# Designing a nanobody against an oxygenase ferredoxin subunit

The target is the ferredoxin subunit of a non-heme iron oxygenase.

Target sequence: MQWHFVAILEDIEEDDVMRVNVENIPIAIYRLSEGCFATHDICTHAYACLSDGYIENDTVECPLHQGIFHIPTGRPVSGPVSEPLTTYPVKLEGGKVYVGLE

Starting nanobody: ELQLVESGGGLVQAGGSLTVSCAASGFTFDFLLSGWSRQAPGKERELVAGIESNGNTYYADTVKGRFTISRDNAKNTLYLQMNSLKPEDTAMYYCARMEYNPLNNKIEVYWGQGTQVTVSG

Backbone model:
């Protein structure tokens, strides 16, 4: 497990998402009331980015095909594809956001 | 010029097979994800299959087990092998490529013009 610094927490609005790219992996970083989470940014329902999507509580809706995913787990909630999003560990240290990559 | 050019579409009987290809040219950066979407008349464009730069593949549930995505990096070409074709597979098939552009820190999506696949019978 290698930890990568990706963002300052205060640069991410509450109930919002920020796109980062780590080693050619596009990752969406979500700041929710229950904590920070990370998923692969590419929607498995469409050629679209979840960081351009809509946050509702702990779900994100893909902007192109209305596919909905549960952010903490990556599990698809609705949509034509059953493949989950890859999730990544997140840790916060001193107001900094880190993502864990294998 | 950045170009994605699909080819290999055509008319095929139900139960038959067809390979479509997508040649990419002019791209400077590595892709993040590339693959295929399709659009049937009167319907929205839907993802068919995708392949990430690391080799991971994705398939729509409607094509799993029948379609196989692959790539030839030396030719910068993406393939979709379609087997056991059904009339409902009739659609315009579009190639897509997603890239990270480090010069402007953006993810960009490029589309081809499409190749028609028609499955009769």
């Amino acid at each position: 497990m290698q930890w990568h610094f990706v963002a300052i927490l205060e640069d991410i609005e509450e109930d919002d998402v920020m796109r980062v790219n780590v080693e050619n992996i596009p990752i969406a970083i979500y700041r929710l009331s229950e904590g920070c989470f990370a998923t692969h940014d590419i929607c498995t329902h469409a050629y679209a980015c979840l960081s351009d999507g809509y946050i509702e509580n702990d779900t994100v809706e893909c902007p192109l095909h209305q596919g909905i995913f549960h952010i903490p787990t990556g599990r698809p909630v609705s949509g034509p594809v059953s493949e989950p999003l890859t999730t990544y560990p997140v840790k916060l240290e001193g107001g900094k956001v880190y993502v864990g990559l294998e | 010029e950045l170009q994605l050019v699909e080819s290999g579409g055509g008319l095929v009987q139900a139960g038959g097979s067809l390979t479509v290809s997508c040649a990419a040219s002019g791209f400077t950066f590595d892709f993040l994800l590339s693959g295929w979407s399709r659009q049937a008349p009167g319907k929205e464009r839907e993802l068919v299959a995708g392949i990430e730069s690391n080799g991971n593949t994705y398939y729509a549930d409607t094509v799993k087990g029948r379609f196989t995505i692959s790539r030839d990096n030396a030719k910068n070409t993406l393939y979709l092998q379609m087997n056991s074709l059904k009339p409902e597979d009739t659609a315009m098939y579009y190639c897509a490529r997603m890239e990270y552009n480090p010069l402007n820190n953006k993810i960009e999506v490029y589309w081809g013009q499409g190749t028609q696949v028609t499955v009769s019978g």

The site combines target strand residues, including R19, N21, P26 and H40, with loop residues such as N24, I42, Y47, H65 and E83. Numbering runs sequentially along each chain and follows no antibody scheme. All structures and outcomes here come from computation, and none is measured.

Each mutant is compared with the template, the best design so far. Swaps are always in the nanobody.

## M98L

Is M98L a predicted improvement over the starting template? No, it is a step backward. In CDR3, M98 rests against the target's I42 and Y47, while the mutant has no reliable pose. Leucine is also hydrophobic, but its shorter, branched shape may fit less well.

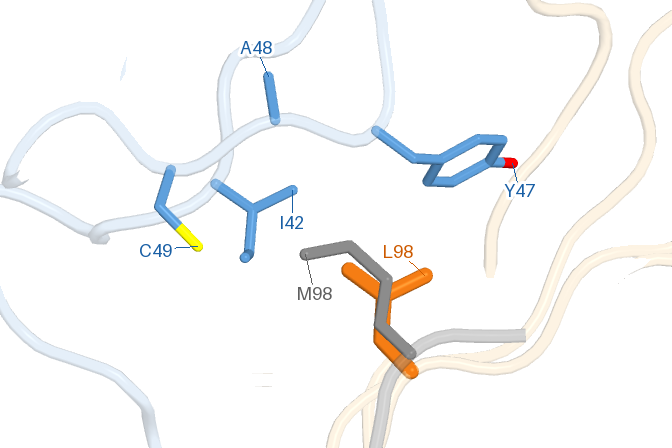
M98L is shown with target I42, Y47, A48 and C49, with the old side chain gray, the new one orange and target residues blue. Throughout, dashed lines are the polar contacts of just the one model drawn; some don't hold up in repeat predictions, and the text doesn't count them.

## L32V and Y100W

Would L32V with Y100W be a gain or a loss for binding? A predicted loss. L32 in CDR1 meets target N24 and P26, and Y100 in CDR3 meets target N21. The mutant cannot be placed confidently, and the effects of the smaller valine and larger tryptophan cannot be separated.

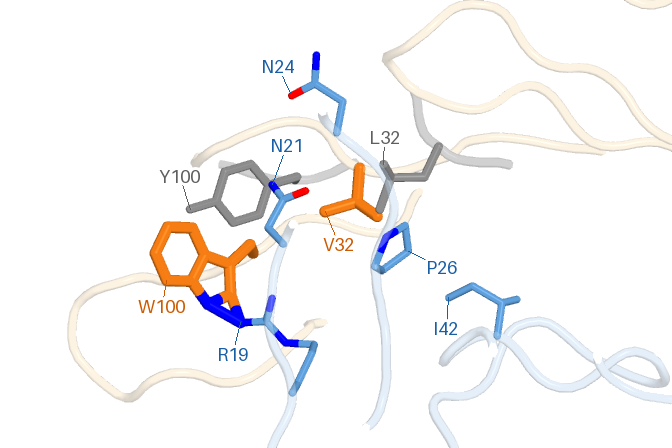
L32V and Y100W are shown with target R19, N21, N24, P26 and I42.

## L32I and V109I

If L32I and V109I were made, would binding suffer? Yes, it is predicted to. L32 lies against target N24 and P26, whereas V109 in CDR3 only grazes target Y47. Both swaps are conservative, yet the pose becomes uncertain, for reasons the contacts do not reveal.

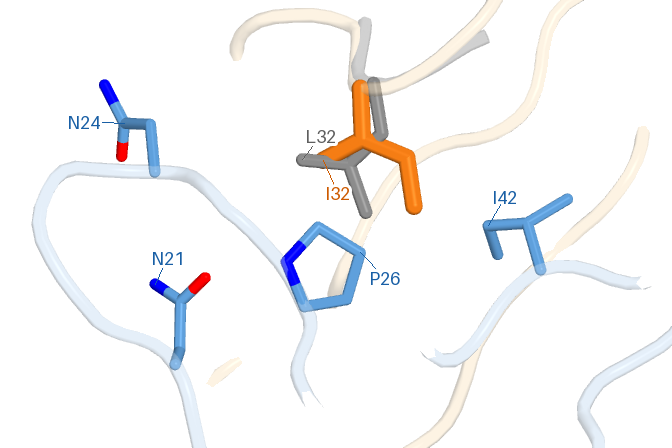
L32I is shown with target N21, N24, P26 and I42.

## Y58W

Does Y58W improve on the template? No, predicted binding gets worse. Y58 in CDR2 leans on target T44, and no dependable pose emerges with tryptophan. The larger ring system may be hard to accommodate there.

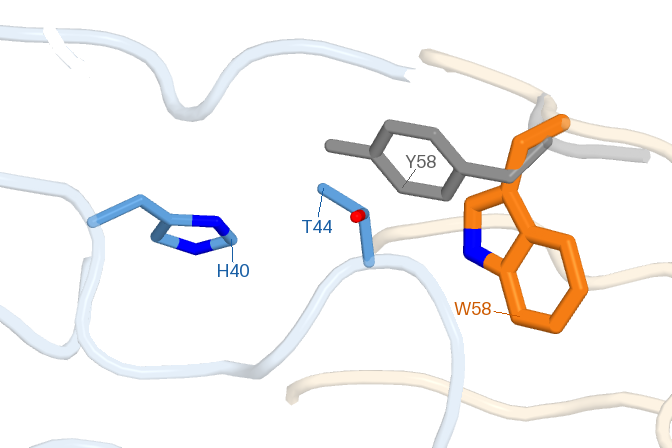
Y58W is shown with target H40 and T44.

## L32S and M98I

Would L32S with M98I bring a gain or a loss? A computed loss. L32 covers target N24 and P26, and M98 covers target I42 and Y47. Serine offers less nonpolar surface and isoleucine less reach, so either could account for the mutant's unsettled pose.

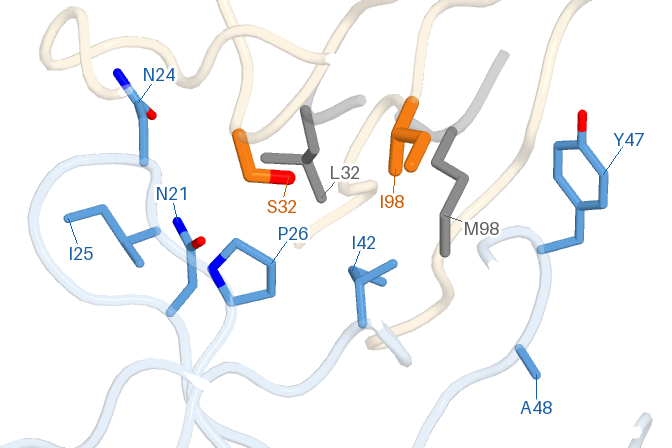
L32S and M98I are shown with target N21, N24, I25, P26, I42, Y47 and A48.

## I107F

Would binding suffer with I107F? Yes, according to the prediction. I107 in CDR3 nestles among target R19, P26 and C49. The mutant lacks a convincing pose, suggesting that a rigid aromatic ring suits this space less well than isoleucine.

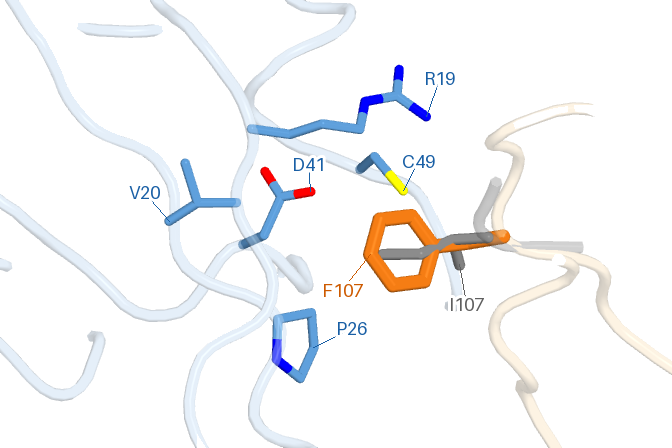
I107F is shown with target R19, V20, P26, D41 and C49.

## L32V and Y58K

Is L32V with Y58K an improvement? Yes, a large predicted one, and both swaps enter the template. Where L32 touches target N24 and P26, V32 touches P26 and I42, a more hydrophobic pair. Position 58 trades packing against target T44 for a hydrogen bond to the backbone of target C43, plausibly helped by lysine's long, flexible reach. Neither swap is tested alone, so the credit belongs to the pair.

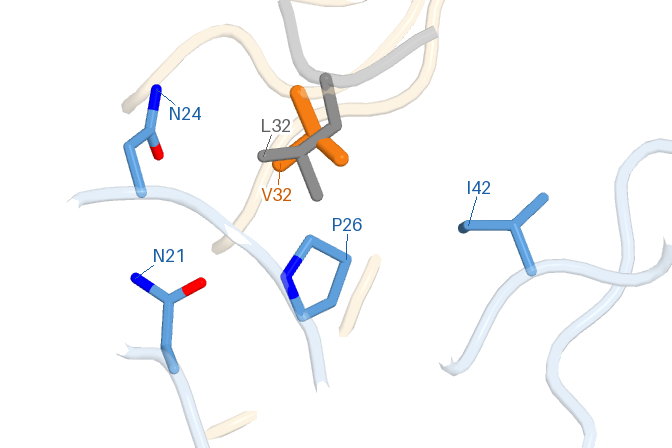
L32V is shown with target N21, N24, P26 and I42.

## N54S

Would N54S be a gain or a loss? A large predicted loss. N54 in CDR2 has no consistent contact with the target, yet serine leaves the pose in doubt. The contacts do not explain this.

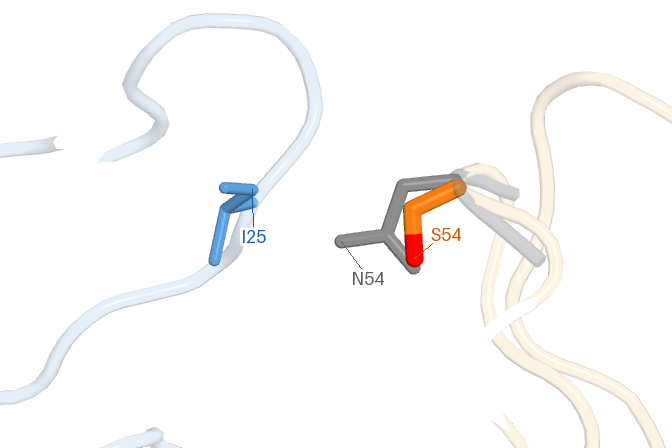
N54S, overlaid on the earlier design's pose, is shown with target I25.

## Y100Q

If Y100Q were made, would binding suffer? Yes, predicted binding falls sharply. Y100 sits against target N21, and the mutant finds no reliable placement. Glutamine may lack the nonpolar surface that the ring supplies.

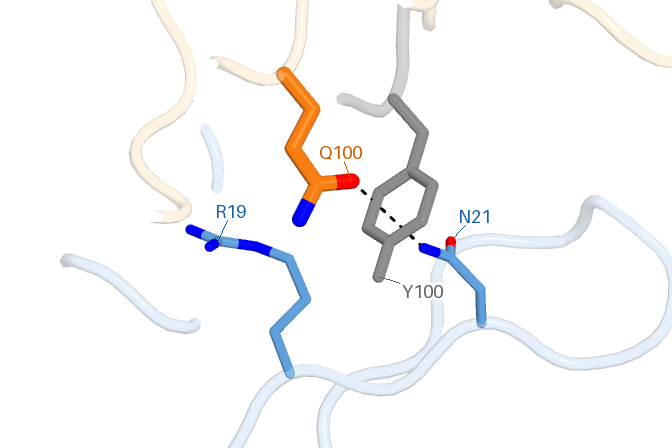
Y100Q is shown with target R19 and N21.

## K106Q

Is K106Q better than the template? Yes, it is a predicted improvement and is carried forward. This CDR3 position only brushes target R19 before and after, while framework E44 gains a hydrogen bond to target H65. Removing a positive charge near an arginine may ease repulsion.

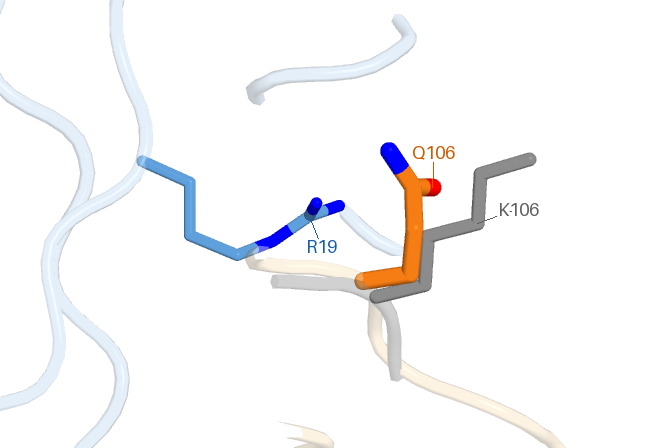
K106Q is shown with target R19.

## V32P and Y100W

Would V32P with Y100W be a gain or a loss? A loss in modelled binding. Position 32 touches target P26 either way. W100 keeps the contacts tyrosine now makes with target R19 and N21, adds P26 and hydrogen-bonds to N24. However, the nanobody's F31 loses its backbone hydrogen bond to N24. Proline may constrain CDR1, or tryptophan may compete for N24.

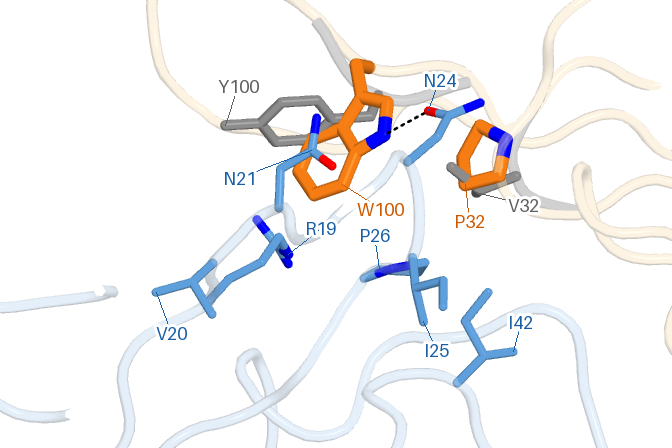
V32P and Y100W are shown with target R19, V20, N21, N24, I25, P26 and I42.

## G35F

Would G35F hurt binding? Yes, the predicted damage is severe. G35 in CDR1 lightly touches target Y47, which nanobody residues including L33, L47, M98 and W111 already surround. The mutant has no trustworthy pose, probably because there is no room for another ring.

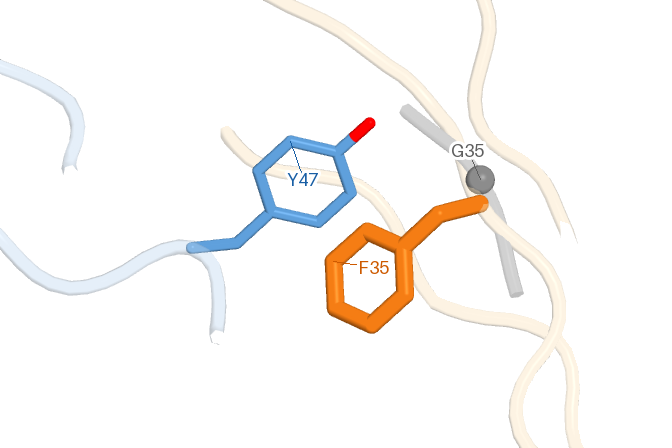
G35F is shown with target Y47.

## Y100Q with Q106 in place

Is Y100Q an improvement now that the template carries Q106? No, it is again a large predicted step backward. Y100 lies against target R19 and N21, and replacing it with glutamine once more makes the pose uncertain.

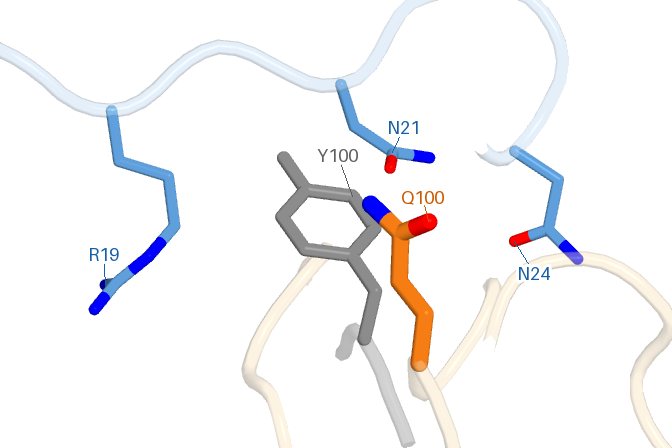
Y100Q, overlaid on the earlier design's pose, is shown with target R19, N21 and N24.

## Y100T

Would Y100T be a gain or a loss? A heavy computed loss. The mutant cannot be positioned with confidence. Short, polar threonine probably cannot replace tyrosine's packing against target R19 and N21.

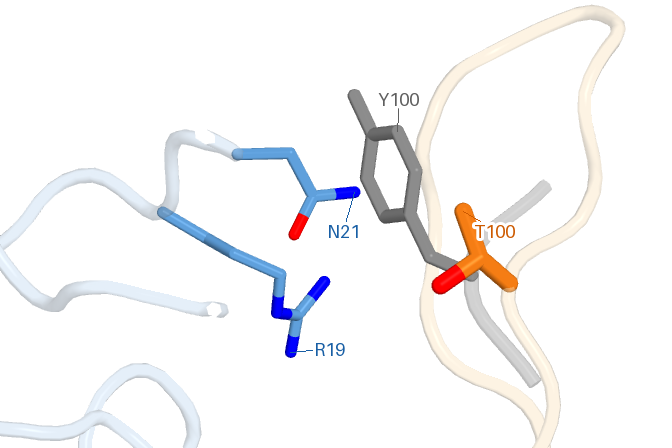
Y100T is shown with target R19 and N21.

## Y100M

If Y100M were made, would binding suffer? No, it is predicted to improve, and M100 joins the template. Packing shifts from target R19 and N21 to N21, N24 and P26, although the nanobody's N105 loses a hydrogen bond to the R19 backbone. Glutamine is similar in length and fares badly, so methionine's nonpolar character probably matters alongside its flexibility.

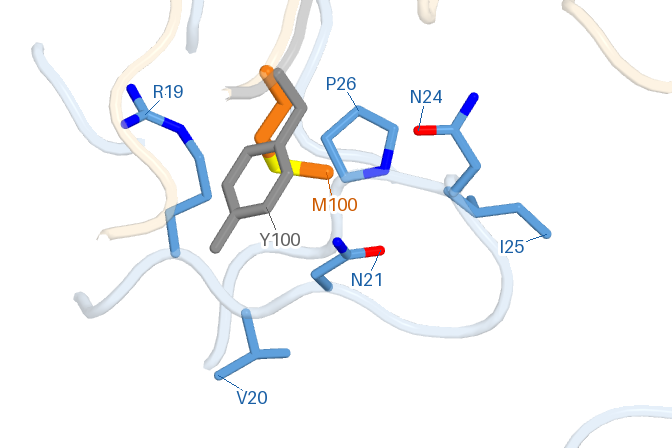
Y100M is shown with target R19, V20, N21, N24, I25 and P26.

## V32L and M100W

Does V32L with M100W improve on the template? No, predicted binding declines. Leucine keeps valine's contacts with target N24 and P26, while tryptophan holds on to target N21 but exchanges N24 and P26 for R19 and V20. The nanobody's Q106 gains a hydrogen bond to R19, but its L33 leaves target I42, and its G35 and N105 lose backbone hydrogen bonds to target Y47 and R19, respectively. The combined bulk may shift the interface.

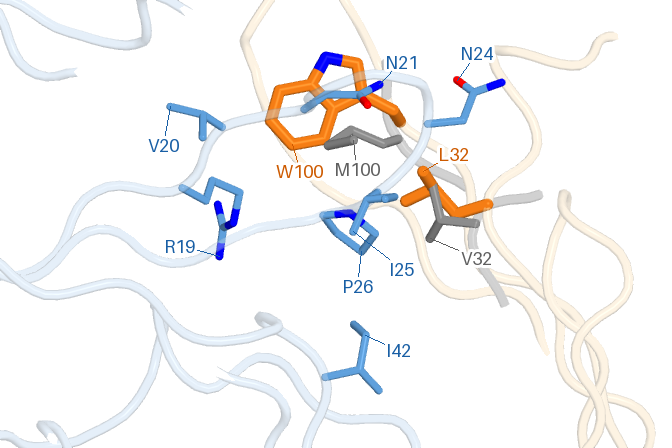
V32L and M100W are shown with target R19, V20, N21, N24, I25, P26 and I42.

## N54Y and M100W

Would N54Y with M100W be a gain or a loss? A large predicted loss. N54 only skims target I25, whereas Y54 presses against it and hydrogen-bonds to target H40. W100, however, retains only target N21 among methionine's partners. The nanobody also loses V32's contact with target N24, G35's backbone hydrogen bond to target Y47 and E44's packing on target H65. These losses seem to outweigh the local gain, though neither swap can be blamed alone.

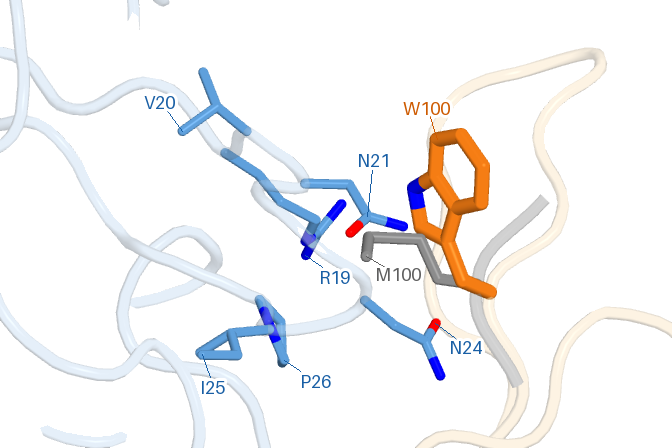
M100W is shown with target R19, V20, N21, N24, I25 and P26.

## What this target wants

The best design carries L32V, Y58K, Y100M and K106Q. It is predicted to bind far better than the start, with a confidently modelled interface.

Final nanobody: ELQLVESGGGLVQAGGSLTVSCAASGFTFDFVLSGWSRQAPGKERELVAGIESNGNTKYADTVKGRFTISRDNAKNTLYLQMNSLKPEDTAMYYCARMEMNPLNNQIEVYWGQGTQVTVSG

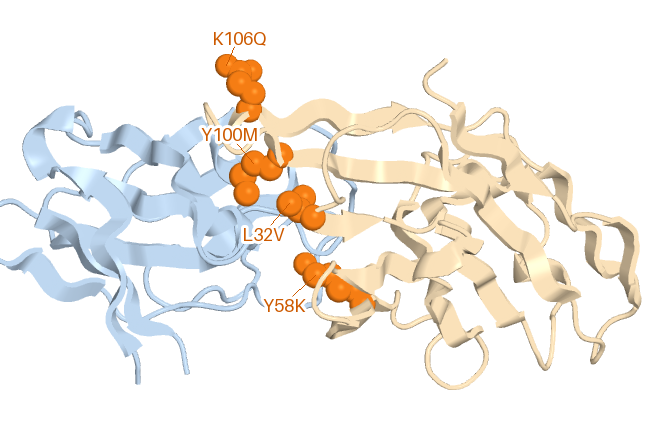
The final complex is shown with the target pale blue, the nanobody pale orange and side chains that differ from the start as orange spheres.

The predictions favor a hydrophobic cradle for target Y47, built from nanobody L33, L47, A96, M98 and W111, with backbone hydrogen bonds from G35, W36 and A49. Beside it, nanobody V32, M100 and I107 gather around target P26. Polar contacts complete the interface, linking nanobody E52, S53, D61 and K64 to target H40, N24, S82 and E83, respectively, although no swap tests them.

The favored side chains are flexible, nonpolar methionines at 98 and 100, aliphatic isoleucine at 107, neutral glutamine at 106, and compact valine at 32 paired with lysine at 58. Glycine at 35 and asparagine at 54 are best kept. The predictions argue against polar glutamine or threonine at 100 and against added aromatic bulk at 35, 58 or 107. Tryptophan at 100 also loses in every pairing tried, even when it adds contacts of its own.